Antibody substitutions against ribosomal protein bL17

The target was large ribosomal subunit protein bL17 from Ureaplasma parvum serovar 3: MSYINKPGKTRAWRKMVSRQQVSDVISHGSIVTTKTKAKESQRHVDHLITLAKKNTLASRRAAAAILLGTNQHSADDLLRKLFNELGPKYANRAGGYTRVIKLGNRPGDNTEEAVLQLV

The starting binder was an antibody Fv: VH: QVQLVQSGAEVKKPGSSVKVSCKASGGTSTKVSYSWVRQAPGQGLEYLGYIITFVDFVNYNEKFKGRVTITADKSTSTAYMELSSLRSEDTAVYYCARGSSKHGSYRGGMDVWGQGTMVTVSS VL: DVVMTQSPLSLPVTLGQPASISCRSSQSLDDDYYPSSVNWFQQRPGQSPRRLIYKVSNLDSGVPDRFSGSGSGTDFTLKISRVEAEDVGVYYCMQYSSLSITFGQGTKLEIK

This is the structural model for those sequences.
């Protein structure tokens, strides 16, 4: 007999959550999330900015495959922001386009929160 | 223990701006958030935005984005909320509230509240 | 945006009897990709709001243990096991499980 885990934590669900957090950072400039998710998403945001700096057809297609619409902007709006605003903003920076700042644990559980934000 | 004291009531004309202050005293932590919430007469609570004082982070309610600006001065333990392009619908009591990791979350903690600041917008 | 819907909006209660206030979110707070939760606030007549409960079920310091909170997903509940005269006021739920923070409409608790 096996027990059943709740479906909200599948690999597909976790990938969608990661894409949403990355898109929210592009849209808002910073987010509050768990430390684990902030560290995971940080790599993807840095990757998106690297794609924006390359600014080729291939890099635009790769970025479009990652970005999702947010509550403020469509996916196309975010793609435009990424390539037209953020790419140029970081043109002279060799990496490290984001930072993670720890906020400590919430009372009532041990979930550690962090800010993930563009530098 | 911690107390939040807000600036006094204001009467404003439509189209002007108001800036409400919220000074924390009695606490020792500089790692806090300040949230701003308003309540129109006879109405419920409405979130405006919050700031986390030790990082470069502010969140705004989309309804007010572009009209609300939230700042903080860590050296004086004071948060500020400025609302521009005032309308009669902005007549409300404006509250500040504190958050910290020790007493909830920086996001939505709101464990200590100021006394409120009445802002009246009339022609 | 996540909408929080409270019921009832008006709650007359006899002293000493239990009271229950429901808050329903427009989308599940369990499936949120951010750390998320619900807080409960009390606003006595003429006063600032006061937090009663944070993170669904955690009672704030100085709040009587006749108050309790529970819930998950879309359904959250504040209960008062025995209503006392000082419990008169308006009760609000608030979610912080998305990029926004939203309050319910409030439930006015009155003594019959």
């Amino acid at each position: 007999m096996s027990y059943i885990n709740k479906p909200g934590k599948t690999r597909a669900w976790r990938k969608m959550v990661s894409r949403q957090q990355v898109s929210d950072v592009i849209s808002h400039g910073s987010i509050v999330t768990t430390k684990t998710k902030a560290k995971e998403s940080q790599r993807h945001v840095d990757h998106l900015i690297t794609l924006a700096k390359k600014n080729t057809l291939a890099s635009r297609r790769a970025a479009a495959a990652i970005l999702l619409g947010t509550n403020q902007h469509s996916a196309d709006d975010l793609l435009r922001k990424l390539f037209n605003e953020l790419g140029p903003k970081y043109a002279n920076r060799a990496g490290g386009y984001t930072r993670v700042i720890k906020l400590g644990n919430r009372p009532g559980d041990n979930t550690e929160e962090a800010v993930l934000q563009l530098v | 223990q911690v107390q939040l004291v807000q600036s006094g009531a204001e009467v404003k004309k439509p189209g002007s701006s108001v800036k409400v202050s919220c000074k924390a005293s009695g606490g020792t932590s500089t790692k806090v958030s300040y949230s701003w919430v308003r309540q129109a007469p006879g109405q419920g609570l409405e979130y405006l935005g919050y700031i986390i004082t030790f990082v470069d982070f502010v969140n705004y309610n989309e309804k007010f984005k572009g009209r609300v600006t939230i700042t903080a001065d860590k050296s004086t333990s004071t948060a500020y909320m400025e609302l521009s392009s005032l309308r009669s619908e902005d007549t409300a009591v404006y509250y500040c509230a504190r958050g910290s990791s020790k007493h909830g979350s920086y996001r939505g903690g709101m464990d200590v509240w100021g006394q409120g600041t009445m802002v009246t917008v009339s022609s | 945006d996540v909408v929080m819907t409270q019921s009832p909006l008006s709650l007359p209660v006899t002293l000493g009897q239990p009271a229950s206030i429901s808050c329903r979110s427009s989308q599940s707070l369990d499936d949120d990709y951010y750390p998320s939760s619900v807080n409960w606030f009390q606003q006595r007549p003429g006063q600032s709001p006061r937090r009663l409960i944070y993170k669904v079920s955690n009672l704030d310091s100085g709040v009587p243990d006749r108050f309790s909170g529970s819930g998950s997903g879309t359904d959250f509940t504040l209960k008062i096991s025995r209503v006392e005269a000082e419990d008169v006021g308006v009760y609000y739920c608030m979610q912080y499980s998305s990029l926004s923070i939203t309050f319910g409409q409030g439930t006015k608790l009155e003594i019959k």

The site centred on target strands bearing hydrophobic I31, V32, I101, L103 and V115 alongside acidic E113. A loop with R106 and D109 and a helix with D24 and H28 flanked them. Antibody residues are marked VH or VL and numbered sequentially along each chain; unmarked residues belong to the target. All structures and outcomes were computed, and none was confirmed by experiment. Each mutant was compared with the parent sequence, the best design up to that point.

1. The first mutant combined VH V55F/H103W with VL S36E. VH V55 had rested against I101, VH H103 had grazed P107, and VL S36 had no steady partner. The set was predicted to be severely damaging, and no reliable binding arrangement emerged. Bulky rings may have crowded the interface, but no substitution could be blamed individually.

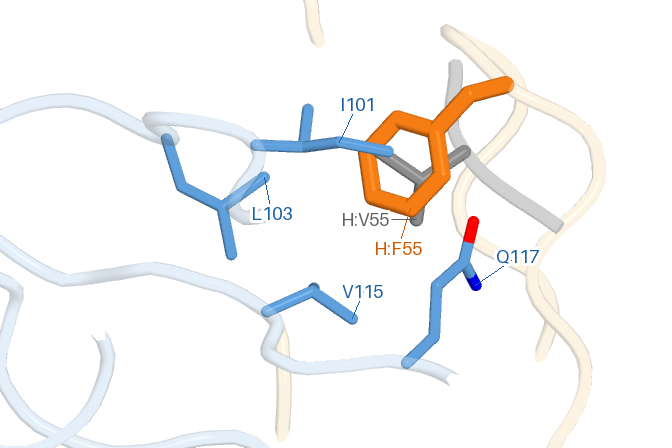
VH V55F is shown near I101, L103, V115 and Q117, with the old side chain gray, the new one orange and target residues blue. In every panel, a dashed line is a polar contact in that particular model; the text counts only contacts that most of the models share.

2. VH F57R/G104L and VL P35H replaced a ring lying across S30, I31, V32 and V115, plus two residues that brushed R106. This too was predicted to be severely damaging. The antibody could not be placed with confidence, perhaps because a charged arginine suited that largely hydrophobic patch poorly.

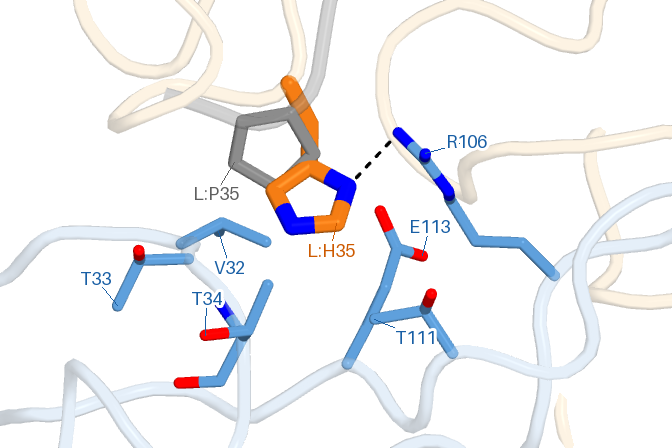
VL P35H is shown near T33, T34, R106 and E113.

3. In VH S105N with VL S36D/N58T, only the VH serine had held a steady contact, a hydrogen bond to E113. The mutant was predicted to be tolerated, with little change. The asparagine lay against R106 and E113, so one small polar residue plausibly stood in for another.

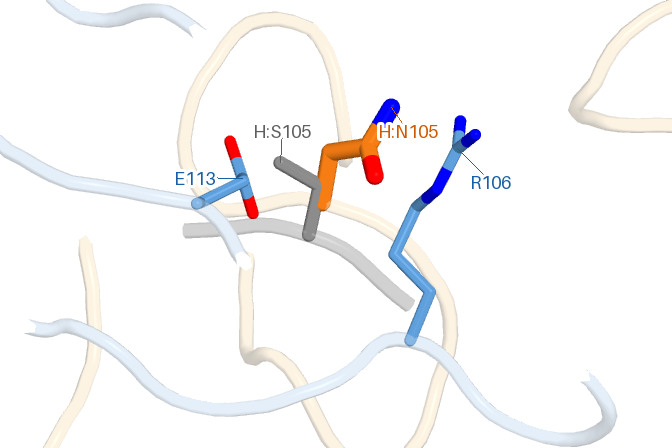
VH S105N appears with R106 and E113.

4. VH F57P/S101G and VL D30V removed the ring on the strands, along with light contacts around P107 and at K9. The predicted effect was damaging. The proline reached only S30 and Q117, the antibody shifted, and VL K55 lost its salt bridge to D109. Reduced hydrophobic coverage was a likely contributor.

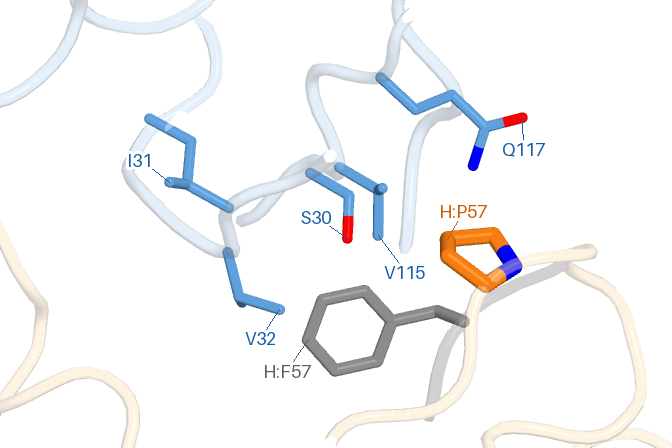
VH F57P is drawn with S30, I31, V32, V115 and Q117.

5. VL L99R changed a single CDR-L3 residue that had leaned on D24 and H28. It was predicted to be advantageous and was carried forward. The arginine only skimmed D24 and N71, so its direct contacts did not explain the gain, although a positive charge near D24 was chemically reasonable.

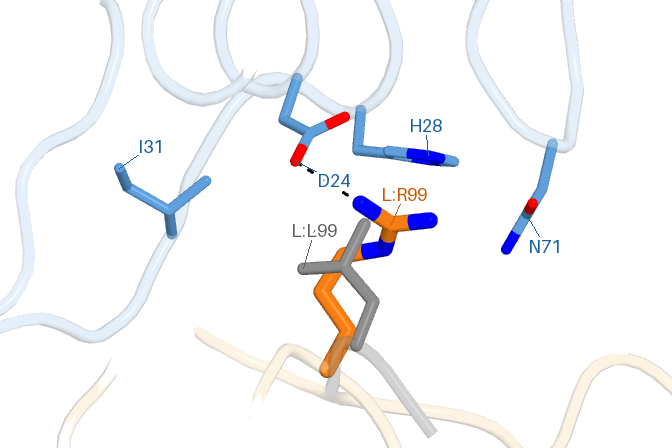
VL L99R is shown near D24, H28, I31 and N71.

6. Next came VH F54I with VL K55H/R99S. VH F54 had touched L103, VL K55 had paired with D109, and VL R99 had sat near D24. The combination was predicted to be damaging. VL H55 hydrogen-bonded to R106 and D109, and VL S99 to Q20, but the antibody moved and CDR-H2 gave up contacts with I101 and Q117. The new bonds apparently failed to compensate.

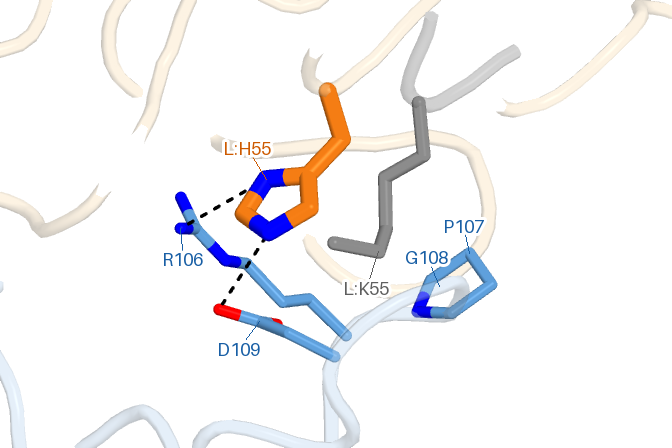
VL K55H appears beside R106, P107, G108 and D109.

7. VH Y106V and VL Y34H/R99H replaced a tyrosine on L103, a tyrosine touching Q21 and D24, and the arginine near D24. Together they were predicted to be tolerated. In a shifted complex, VH V106 still met L103 and VL H34 lay against T34 and T111, suggesting that a smaller hydrophobic residue could serve at L103.

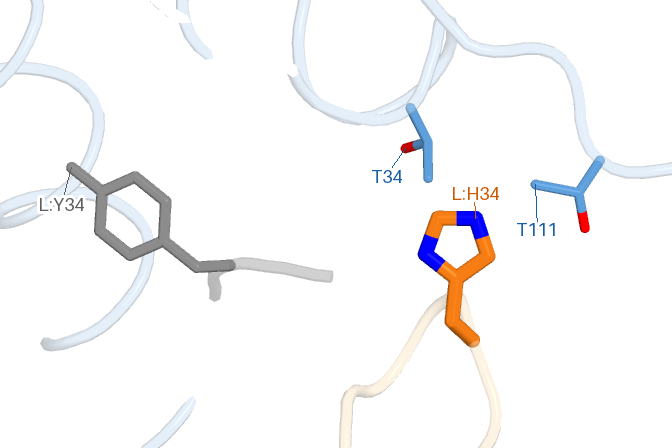
VL Y34H is shown with T34 and T111, the old binder overlaid on the new pose.

8. VH S105R/Y106W and VL Y96D altered residues that had, respectively, bonded to E113, rested on L103 and brushed R106. The mutant came out as damaging in the prediction. VH W106 kept L103, but VH R105 sat close to the likewise positive R106, and VH R107 lost its salt bridge to E113. Charge repulsion may have helped displace the antibody.

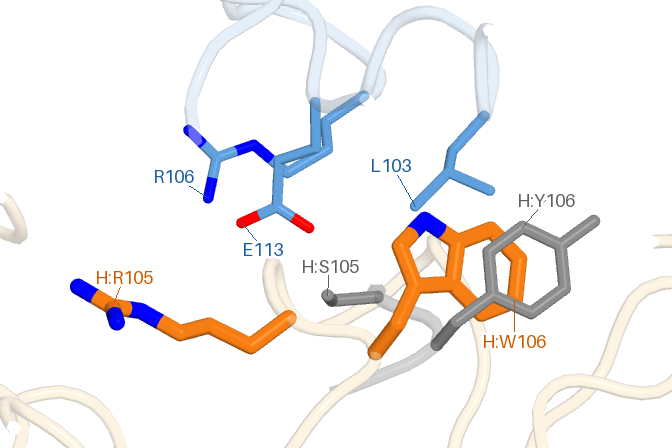
VH S105R/Y106W is drawn with L103, R106 and E113.

9. VL P35G/R99I/I101R changed a proline lying on T33, T34 and E113, the arginine near D24, and an isoleucine with no steady partner. These substitutions were predicted to be tolerated. The antibody shifted and VL I99 settled against D24 and H28, possibly offsetting the lost proline contacts. Neither of the other new residues engaged the target.

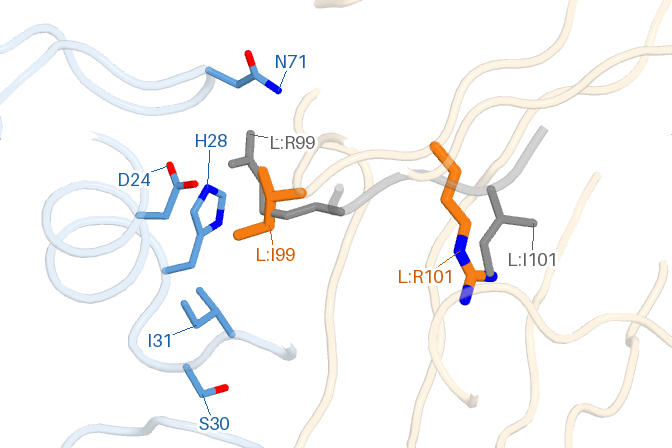
VL R99I/I101R is shown with D24, H28 and N71.

10. VH F57P was paired with VL D32S/S36A, replacing the ring on S30, I31 and V32 and residues that grazed W13 and R106. The result was predicted to be damaging. Although the VL S32 backbone bonded to K37, the proline retained only V32. Both mutants carrying this proline had fared poorly, which pointed to a need for the ring.

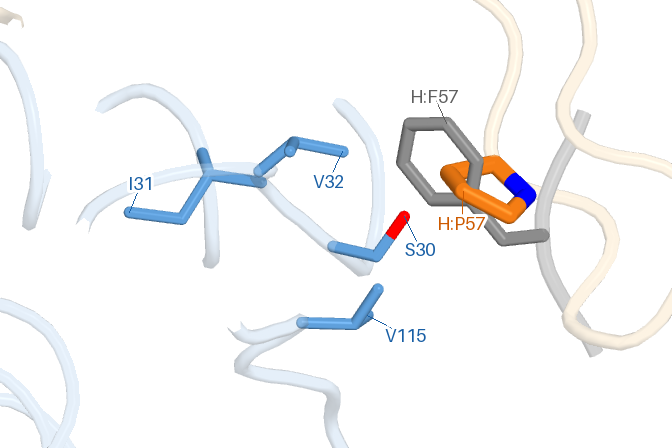
VH F57P appears with S30, I31, V32 and V115.

11. VL R99I alone removed the arginine that skimmed D24 and N71. The prediction was essentially neutral. Isoleucine lay against D24 and H28 in a shifted complex, so a positive charge seemed unnecessary here. The contacts did not explain why the original leucine, with the same partners, had done less well.

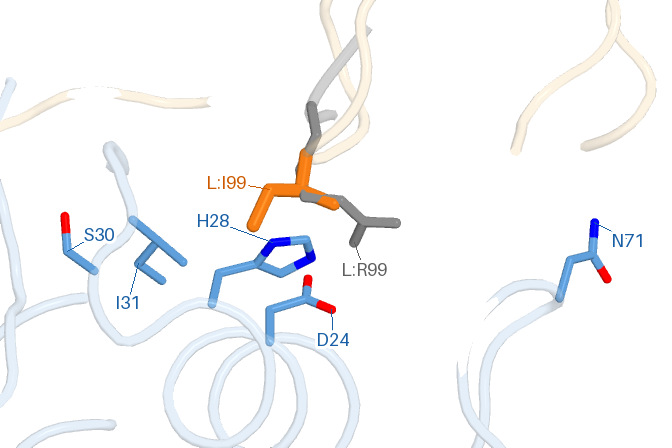
VL R99I is drawn near D24, H28 and N71.

12. VH F57Y/R107Y and VL K55H exchanged the ring on the strands and two basic residues, which had formed salt bridges to E113 and D109. Predicted to be advantageous, this mutant became the parent sequence. VH Y57 kept S30, I31 and V32, VH Y107 lay against E113 and hydrogen-bonded to it, and VL H55 met G108 and D109. Less positive charge near R106 may have helped, though the substitutions were not separated.

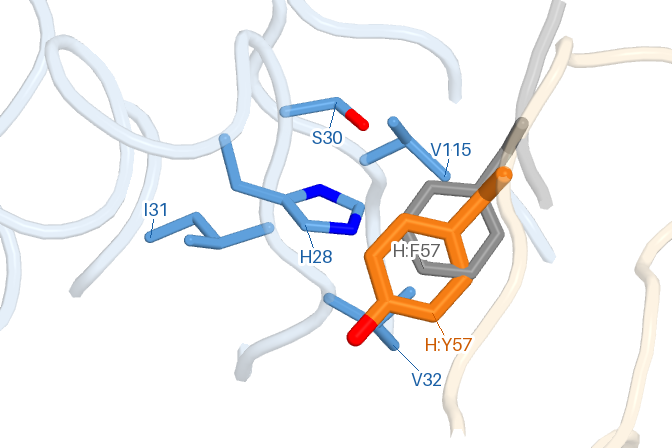
VH F57Y is shown with H28, S30, I31, V32 and V115.

13. The next mutant carried VH S101G and VL D30V/D32S. VH S101 had lightly touched L103, N105 and P107, VL D30 had grazed K9, and VL D32 had paired with K6 and R14. The set was predicted to be advantageous, and all three were kept. K9 now bonded to the VL V30 backbone and formed a salt bridge with VL D31, while VL Y33 gained W13 and M16. This refitting of CDR-L1 probably outweighed the lost charge pairs.

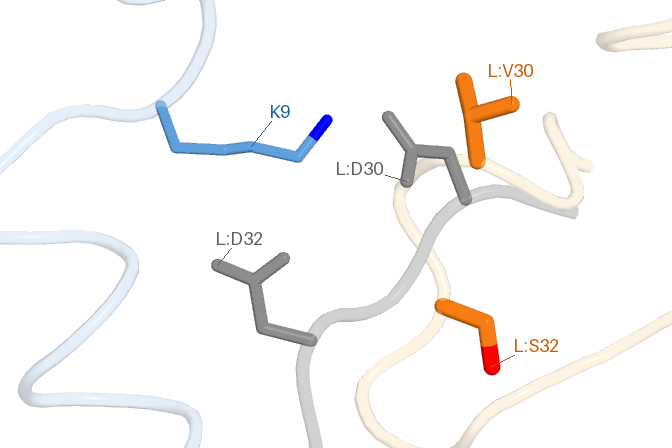
VL D30V/D32S is shown with K9, the old binder overlaid on the new pose.

14. VH S105H enlarged a serine that had rested against R106. The substitution was predicted to be tolerated but brought no clear gain. Histidine added P107 and a hydrogen bond to E113, perhaps balanced by losses elsewhere, including the VH D56 backbone bond to S30.

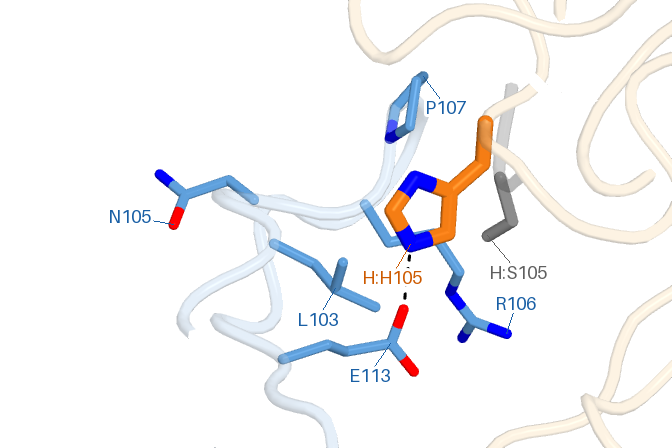
VH S105H appears near R106, P107 and E113.

15. VH G101Y and VL D31E/S32V changed a glycine near N105 and P107, the salt-bridge partner of K9, and a serine near W13. The mutant was predicted to be tolerated. The tyrosine spread along G104 to P107 and bonded to E113, while VL E31 traded K9 for a backbone bond to W13. Gains and losses seemed to cancel.

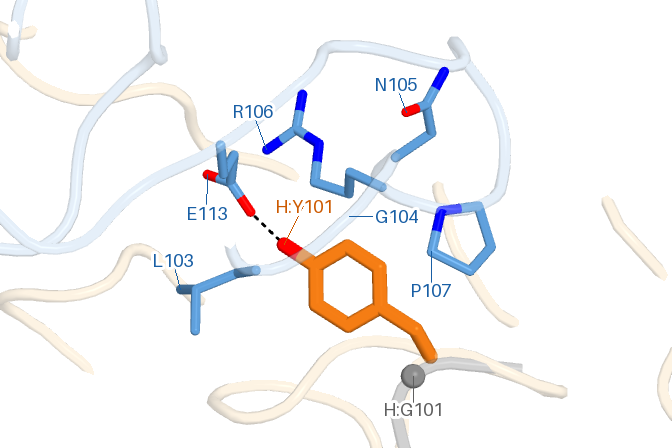
VH G101Y is drawn with G104, N105, R106, P107 and E113.

16. VL P35G, on its own, removed a proline seated on T34. It was predicted to be damaging. Glycine only brushed R106, the antibody shifted, and VL D31 lost K9. Proline may have braced this version of CDR-L1, but the need appeared to depend on context, since mutant 9 had accommodated glycine.

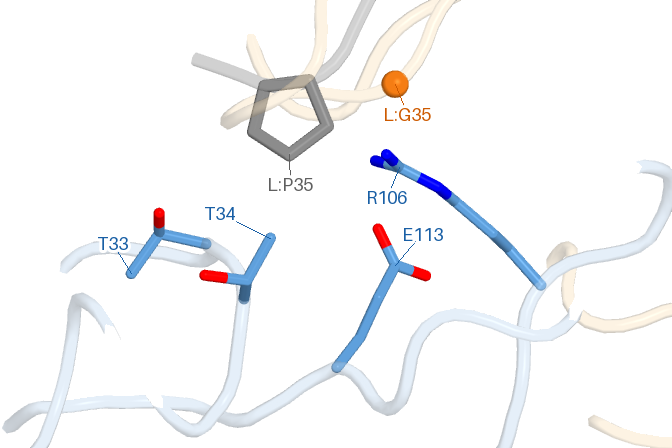
VL P35G is shown with T33, T34, R106 and E113.

17. VH Y57W/S105L and VL P35Y enlarged residues that had touched the patch around I31, then R106 and T34, respectively. The predicted outcome was damaging. Tryptophan kept S30, I31 and V32 but lost H28, leucine met P107, and VL Y35 lay on R106 instead of T34. Losing the proline may have mattered again, although any of the three could have contributed.

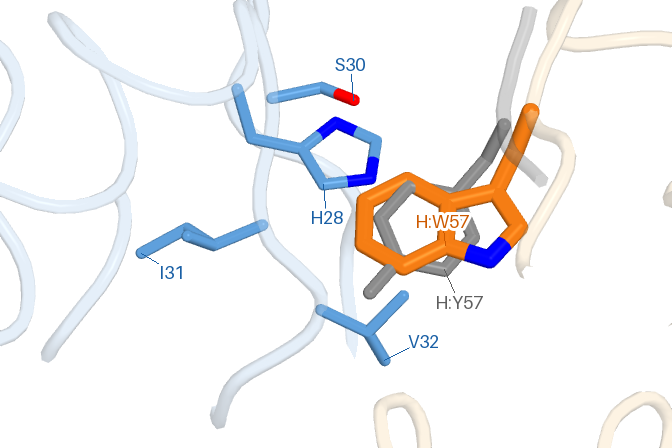
VH Y57W appears with H28, S30, I31 and V32.

18. VL H55K restored lysine where histidine had rested on G108 and D109. The reversal was predicted to be tolerated. Lysine again sat near positive R106, while VH I52 and VH V55 picked up L103. Any repulsion therefore seemed minor or compensated, and the histidine was unlikely to explain mutant 12 by itself.

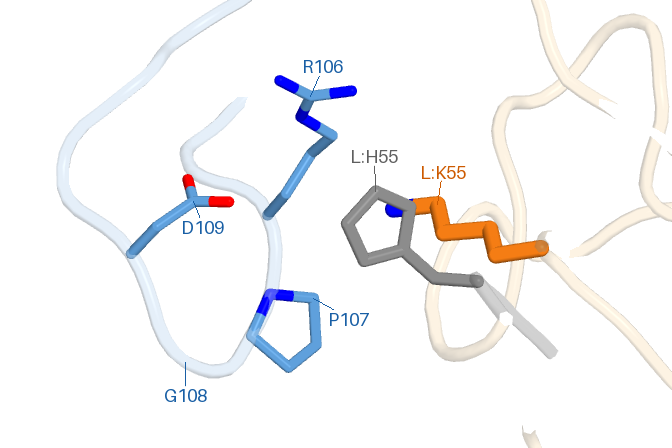
VL H55K is drawn beside R106, P107, G108 and D109.

19. VH Y57F with VL S36A/H55K replaced the tyrosine on H28 and the strands, a serine grazing R106, and the histidine on G108 and D109. The prediction was about level with the parent sequence. Phenylalanine still covered S30, I31 and V32, and lysine paired with D109. By elimination, VH R107Y may have mattered most in mutant 12, though it was never tested alone.

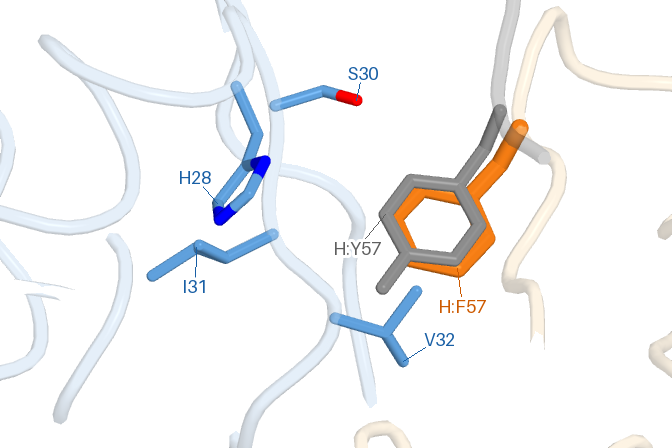
VH Y57F is shown with H28, S30, I31 and V32.

The best design was mutant 13, which carried VH F57Y/S101G/R107Y and VL D30V/D32S/K55H/L99R. Its interface was confidently modelled and was predicted to be far better than the starting one.

Its sequence was: VH: QVQLVQSGAEVKKPGSSVKVSCKASGGTSTKVSYSWVRQAPGQGLEYLGYIITFVDYVNYNEKFKGRVTITADKSTSTAYMELSSLRSEDTAVYYCARGSGKHGSYYGGMDVWGQGTMVTVSS VL: DVVMTQSPLSLPVTLGQPASISCRSSQSLVDSYYPSSVNWFQQRPGQSPRRLIYHVSNLDSGVPDRFSGSGSGTDFTLKISRVEAEDVGVYYCMQYSSRSITFGQGTKLEIK

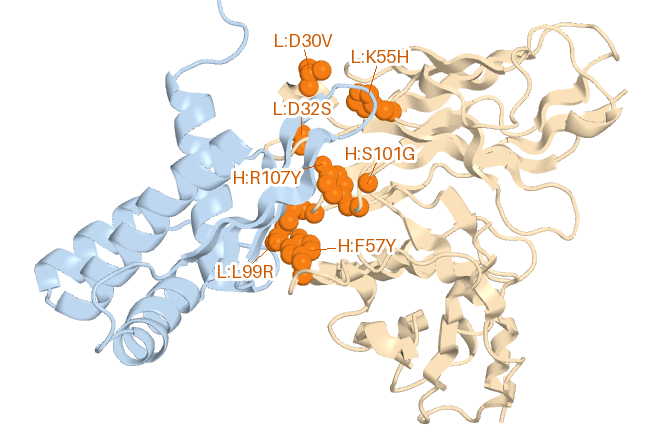
The whole final complex is shown with the target pale blue, the binder pale orange and side chains that differ from the start as orange spheres.

Overall, the predictions favored hydrophobic cover on the target's strands. That meant phenylalanine or tyrosine at VH 57 over S30, I31 and V32, with nonpolar or aromatic residues at VH 54, 55 and 106 around I101 and L103. In the best design, VH Y107 offered both a ring for V32 and a hydrogen bond for E113. CDR-L1 extended the interface, with VL Y33 and VL Y34 along the helix, VL D31 paired with K9, and VL P35 on T34, apparently steadying the loop.

Arginine or isoleucine was favored over leucine at VL 99, while VL 55 accepted histidine or lysine and VH 105 accepted serine, asparagine or histidine. The predictions argued against glycine at VL 35 in the final loop. Less certainly, because these came with other substitutions, they also disfavored proline, arginine or tryptophan at VH 57, extra bulk at VH 55 and 103, and arginine at VH 105 beside the target's R106.